Interviewer: A methionine set among isoleucines marks the site on our target, a YaaA family protein from Campylobacterota.

The target sequence: MKILLAPSETKISGGEAPFRLDTLFFPELLPYRTKLLHSYTNILQKGDMQVLSKMFGLKKEADIRSHIRDIVHEPAMKAIERYTGVAFDHLSYTALDTKAQKYIDEHVILNSNLFGYLRADDLIPEYRLKQGEPVGEIRVEKFYHEHGAAEMEKYLSNEEILDLRAGFYDKFYKPAKPYTTLKFIKEGKVVSHWAKAYRGIVLKEIAKRGVESIDDFMKLPIQGLAIQEIQTKKNKTEIIYSIEA

The starting minibinder, 74 residues long: DRRLERRLRRLIRLARVFDRQLARLRSTDDGGGPGSSEARRIARWYAGALEANVALVLRQVRDRDRDRDRDRDR

How do they meet?

Designer: Every structure and binding outcome here is a computed prediction, not a measurement. The binder's second helix lays Trp45 against that methionine, target Met218, while its first helix offers arginines to target Glu244. Every residue I number above 74 is the target's, and the rest are the binder's.

Interviewer: Would L56W with R59H be worth keeping?

Designer: No, predicted binding declines sharply. In the second helix, Leu56 rests on Pro221 and Ile222 of a target loop, and Arg59 hydrogen-bonds to Gln223. The variant has no reliable placement, and this pair alone cannot show which mutation is responsible.

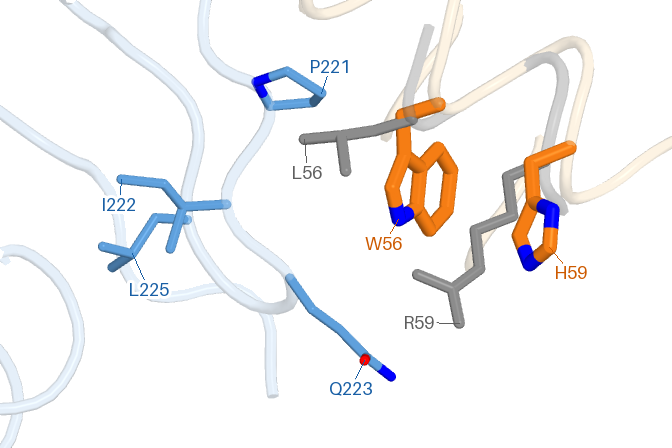
L56W and R59H beside Pro221, Ile222 and Gln223, with old side chains gray, new ones orange and target residues blue. Dashes in these pictures mark polar contacts in a single prediction; the text goes by what most predictions agree on, which may be fewer bonds.

Interviewer: Does L56F alone make a weaker binder?

Designer: Yes, far weaker in the prediction, with no dependable docking. Phenylalanine is hydrophobic too, so I infer that the surface at Pro221 prefers leucine's size and shape.

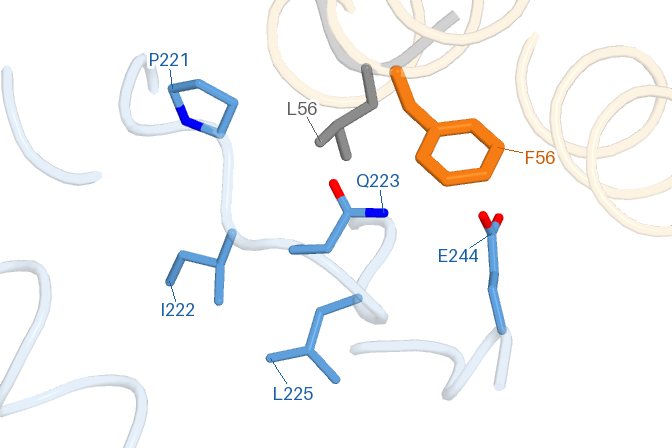
L56F overlaid on the earlier pose, near Pro221 and Ile222.

Interviewer: Would the N53L variant outcompete the running best?

Designer: No, it is predicted to lose badly. Asn53 lies against Ala226 and hydrogen-bonds to the backbone of Ile227 in a target strand. Leucine's side chain cannot make that bond, which may explain why the binder's position becomes uncertain.

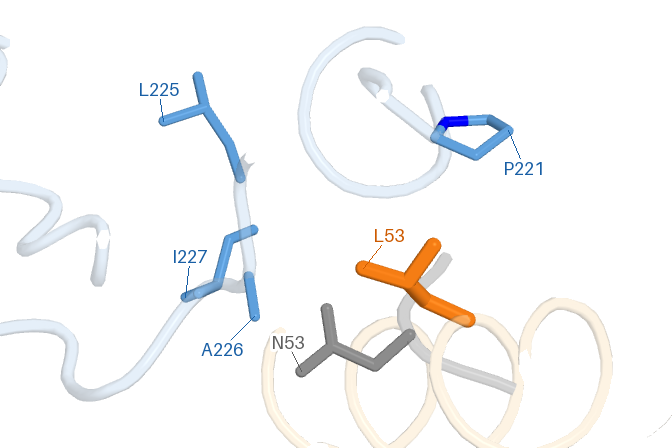
N53L overlaid on the earlier pose, near Ala226 and Ile227.

Interviewer: Give me a call on E51Q: keep, cut, or indifferent?

Designer: Indifferent; predicted binding is flat, so Glu51 stays. It leans on Lys219, which the neutral glutamine only grazes, suggesting that this charge contributes little.

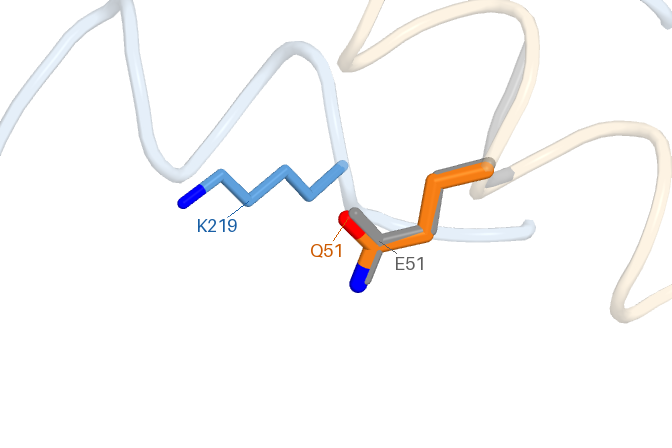
E51Q beside target Lys219.

Interviewer: Estimate whether E38K improves, impairs, or maintains binding.

Designer: It is expected to maintain it, and is not adopted. Either side chain only skims Thr232, and lysine also brushes Lys234. Elsewhere, Arg41 gains salt bridges to Glu160 and Asp215 while Arg10 loses its packing against Glu244, with no net benefit.

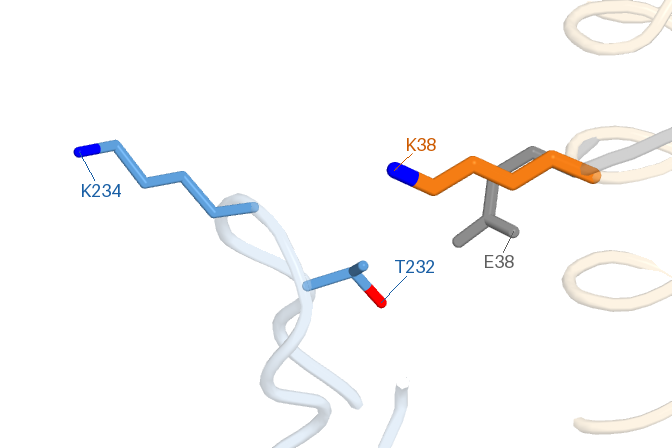
E38K near target Thr232 and Lys234.

Interviewer: If W45N and N53F were adopted, would they be worth keeping?

Designer: No, modelled binding falls steeply, and no clear arrangement emerges. Trp45 covers Ile214, Met218, Ile230 and Thr237 and hydrogen-bonds to Asp215. Asparagine is small and polar for that mostly greasy patch, while phenylalanine cannot supply Asn53's bond to the backbone. Either could be to blame.

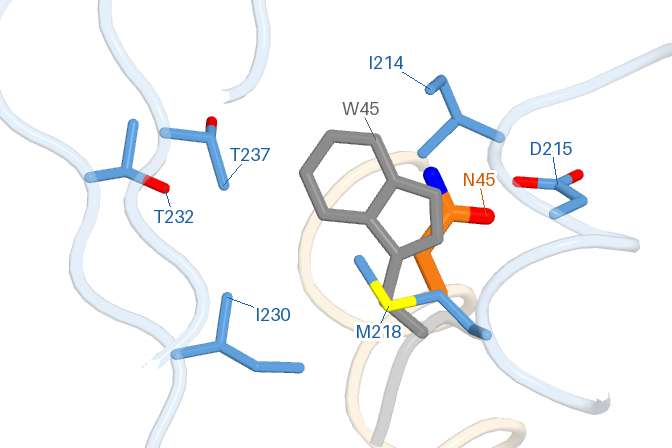
W45N overlaid on the earlier pose, near Ile214, Met218 and Ile230.

Interviewer: Does W45V with E51Q weaken the binder?

Designer: Yes, it is predicted to be much weaker, with no settled placement. E51Q alone is neutral, so suspicion falls on valine, which is hydrophobic but probably too short to cover the Met218 patch.

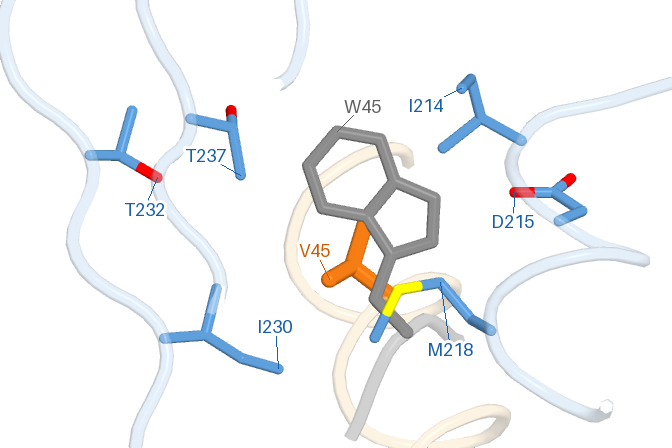
W45V facing Ile214, Met218 and Ile230.

Interviewer: Would A55E with R59H outcompete the running best?

Designer: Plausibly not; they are predicted to be evenly matched, so the starting design stays. Glu55 sits against Pro221 as alanine does, while His59 gives up the hydrogen bond to Gln223. That bond looks dispensable, at least in this pairing.

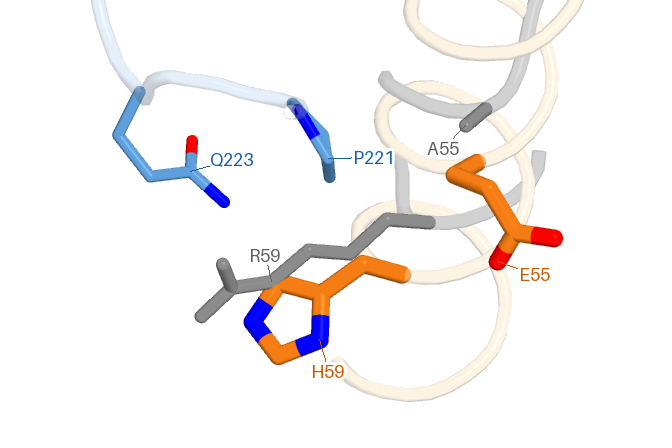
A55E and R59H beside Pro221 and Gln223.

Interviewer: Keep, cut, or indifferent on R3E?

Designer: Keep; predicted binding improves, making this the running best. Arg3, in the first helix, hardly reaches Glu244, and Glu3 has no stable partner. The binder shifts, however: Arg13 forms a salt bridge with Glu244, Arg24 forms one with Glu229, and Gln21 bonds to Ile230's backbone. Arg7's bridge goes, along with packing by Arg10 and Ala49. The benefit seems indirect, perhaps from rebalancing charge along an arginine-rich helix.

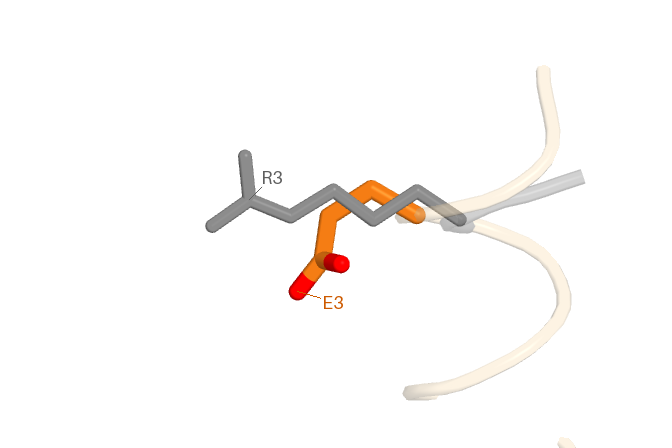
R3E, with the old binder overlaid on the new pose.

Interviewer: Does R41S with L56I improve, impair, or maintain binding?

Designer: It is expected to impair it severely. Arg41 now hydrogen-bonds to Thr237, and Leu56 still meets Pro221, but the variant has no trustworthy pose. Serine may lack the reach, or isoleucine's branching near the backbone may fit poorly.

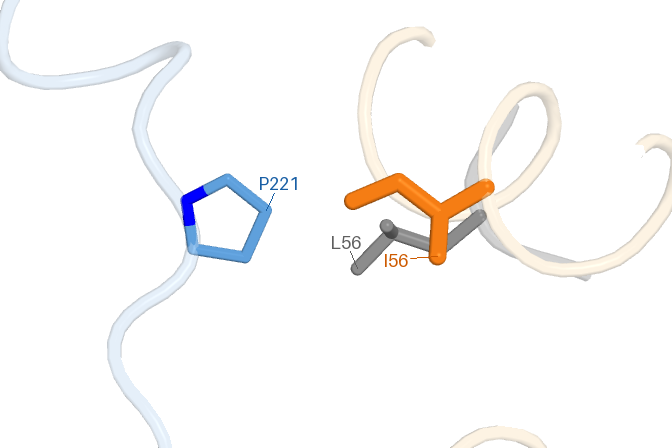
L56I overlaid on the earlier pose, beside Pro221.

Interviewer: Would R41E with A49Q be worth adopting?

Designer: No, computed binding drops heavily, and the docking is unresolved. Glutamate reverses the charge of Thr237's partner, and glutamine adds bulk where Ala49 just brushes Met218 and Ile227. A lost bond and crowding are both possible causes.

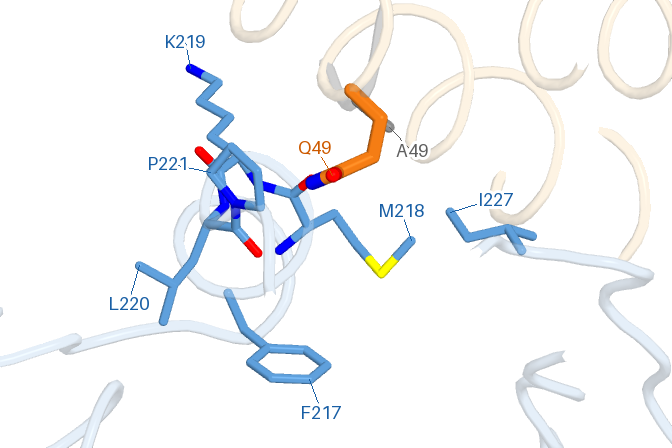
A49Q overlaid on the earlier pose, near Met218 and Ile227.

Interviewer: Do R24L and G48K make a weaker binder?

Designer: Yes, far weaker by prediction, without a credible placement. Leucine cannot keep Arg24's salt bridge to Glu229. Gly48 lies near Met218 and Lys219, where a lysine might bring both crowding and repulsion.

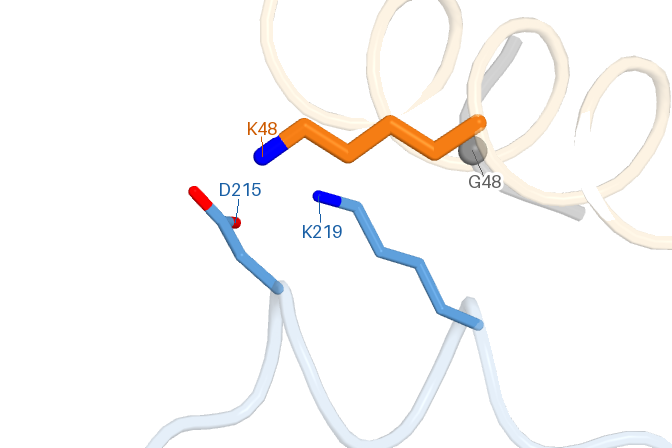
G48K overlaid on the earlier pose, near Asp215 and Lys219.

Interviewer: Would V17R with W45M outcompete the running best?

Designer: Yes, it is predicted to, and both mutations carry forward. Where Val17 rests on Gln228, arginine bonds to that residue's backbone and forms a salt bridge with Glu229. Met45 gives up Ile214 and Asp215 but still covers Met218, Ile230, Thr237 and Ile239, as suits a long, flexible, nonpolar chain. Arg7 also replaces Arg13 at Glu244. Neither mutation can take sole credit.

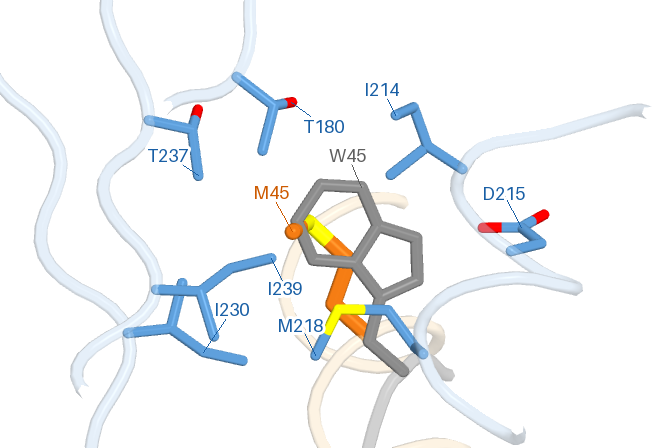
W45M among Met218, Ile230, Thr237 and Ile239.

Interviewer: What is your call on M45W with L56R?

Designer: Cut; predicted binding worsens greatly. Tryptophan recovers Ile214 and Asp215, and Arg56 keeps Pro221 while adding Ala226 and a bond to Leu225's backbone. Yet Arg17 and Arg41 lose their hydrogen bonds to Gln228 and Thr237. Local gains may come at the expense of the wider fit.

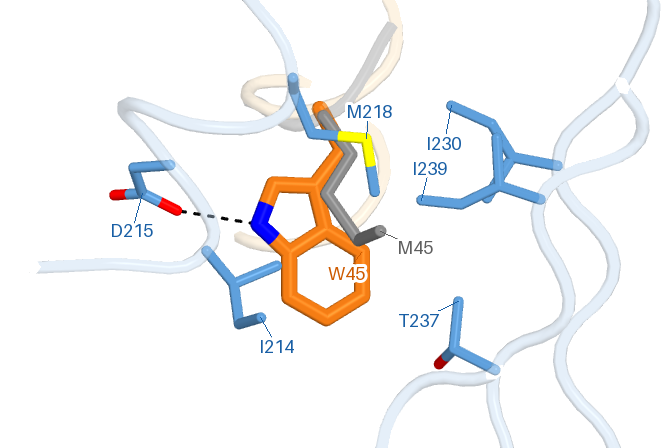
M45W facing Ile214, Asp215, Met218 and Ile230.

Interviewer: What is your estimate for L14M with A52Y?

Designer: Binding is expected to hold level, so neither is adopted. Met14 settles against Ile227, which leucine only grazes. Tyr52 trades alanine's contact with Lys219 for a spread from Leu220 to Ile227, bonding to the backbones of Ile222 and Leu225. Losses elsewhere, including Arg17's bond to Gln228, may offset this.

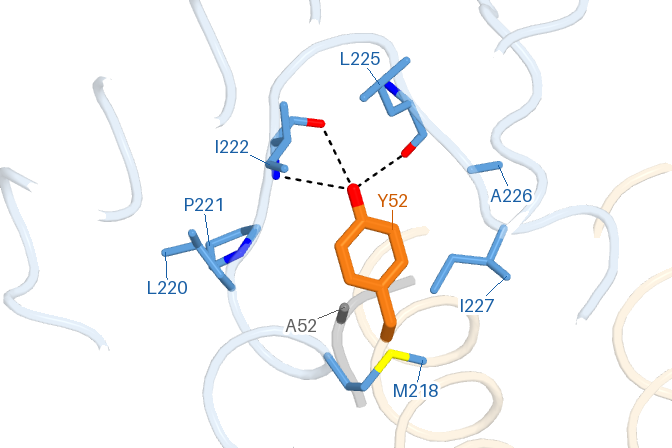
A52Y beside Pro221, Ile222, Leu225 and Ile227.

Interviewer: Would R24K with I42L be worth keeping?

Designer: Yes, predicted binding improves, and this becomes the running best. By now position 24 has no lasting contact with either side chain, and Leu42 meets Thr232 as isoleucine does. Arg10 gains a hydrogen bond to Gln228 as Arg17 loses one. The contacts don't clearly explain the gain.

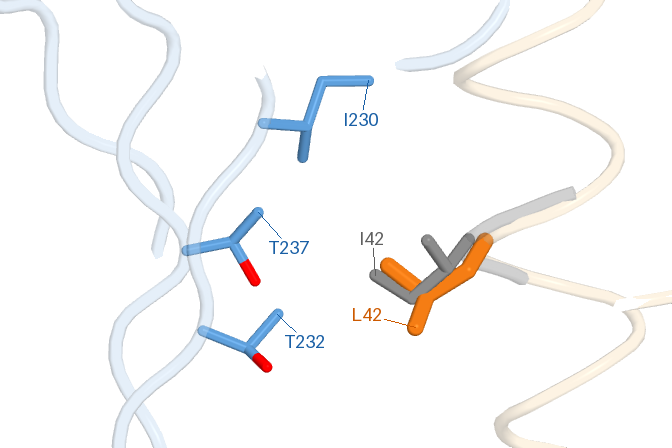
I42L near Ile230, Thr232 and Thr237.

Interviewer: Does L14A with R17E weaken binding?

Designer: Yes, greatly, in the prediction. Position 14 makes only glancing contact either way, but Glu17 replaces a salt bridge with a like charge beside Glu229. Arg10 and Arg13 also lose their bonds to Gln228. Repulsion is a likely cause, though L14A may contribute.

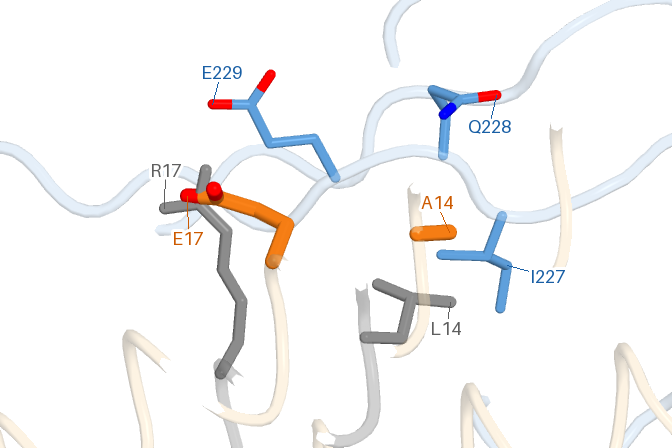
L14A and R17E beside Ile227, Gln228 and Glu229.

Interviewer: Would the R6L variant outcompete the running best?

Designer: No, it is predicted to lose. Neither side chain holds on to the target, yet Arg10 and Arg13 again lose their bonds to Gln228. The effect seems indirect, perhaps through how the first helix sits.

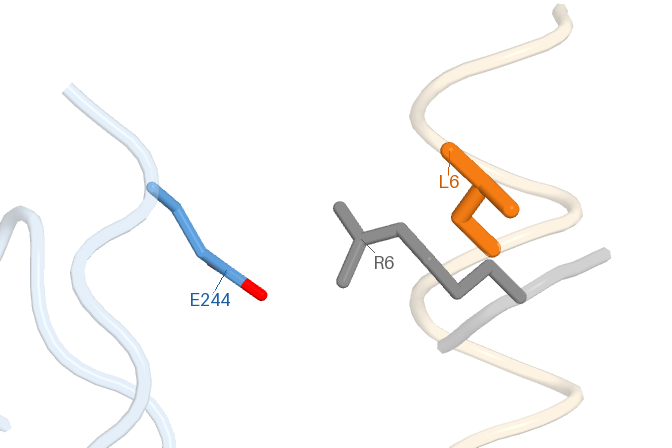
R6L with target Glu244.

Interviewer: Which design comes out best overall?

Designer: The one carrying R3E, V17R, R24K, I42L and W45M. It is predicted to bind far better than the start, with a confidently modelled interface.

Its sequence: DRELERRLRRLIRLARRFDRQLAKLRSTDDGGGPGSSEARRLARMYAGALEANVALVLRQVRDRDRDRDRDRDR

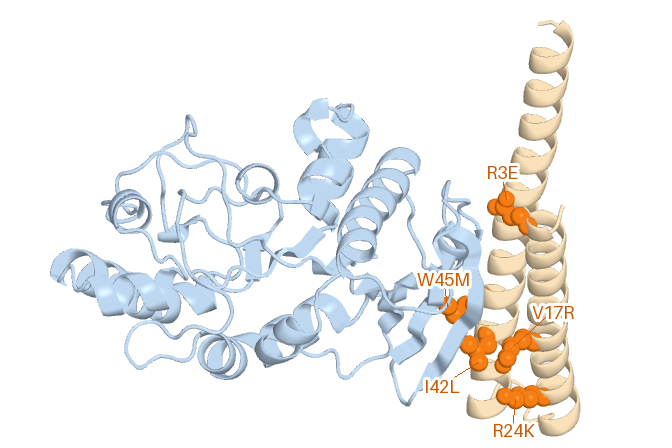
The final complex, with the target pale blue, the binder pale orange and side chains that differ from the start as orange spheres.

Interviewer: So what does this target want from a binder?

Designer: The predictions favor a hydrophobic anchor with charged support. Position 45 wants a long nonpolar side chain, methionine or tryptophan, over Met218 and Ile230. Asn53 supplies a hydrogen bond to the target strand's backbone, as does Tyr46, though no variant tests it. Leucine suits position 56 at Pro221 and position 42 at Thr232. Arginines at 7, 10, 13 and 17 meet Glu244 and Glu229, and Arg44 meets Asp215. At the margins, glutamate is favored at 3 and arginine at 6.

They argue against aromatics at 56 and a nonpolar residue at 53. On the less certain evidence of paired mutations, they also disfavor short side chains at 45, an acid at 17, bulk at 48 or 49, and replacing Arg41.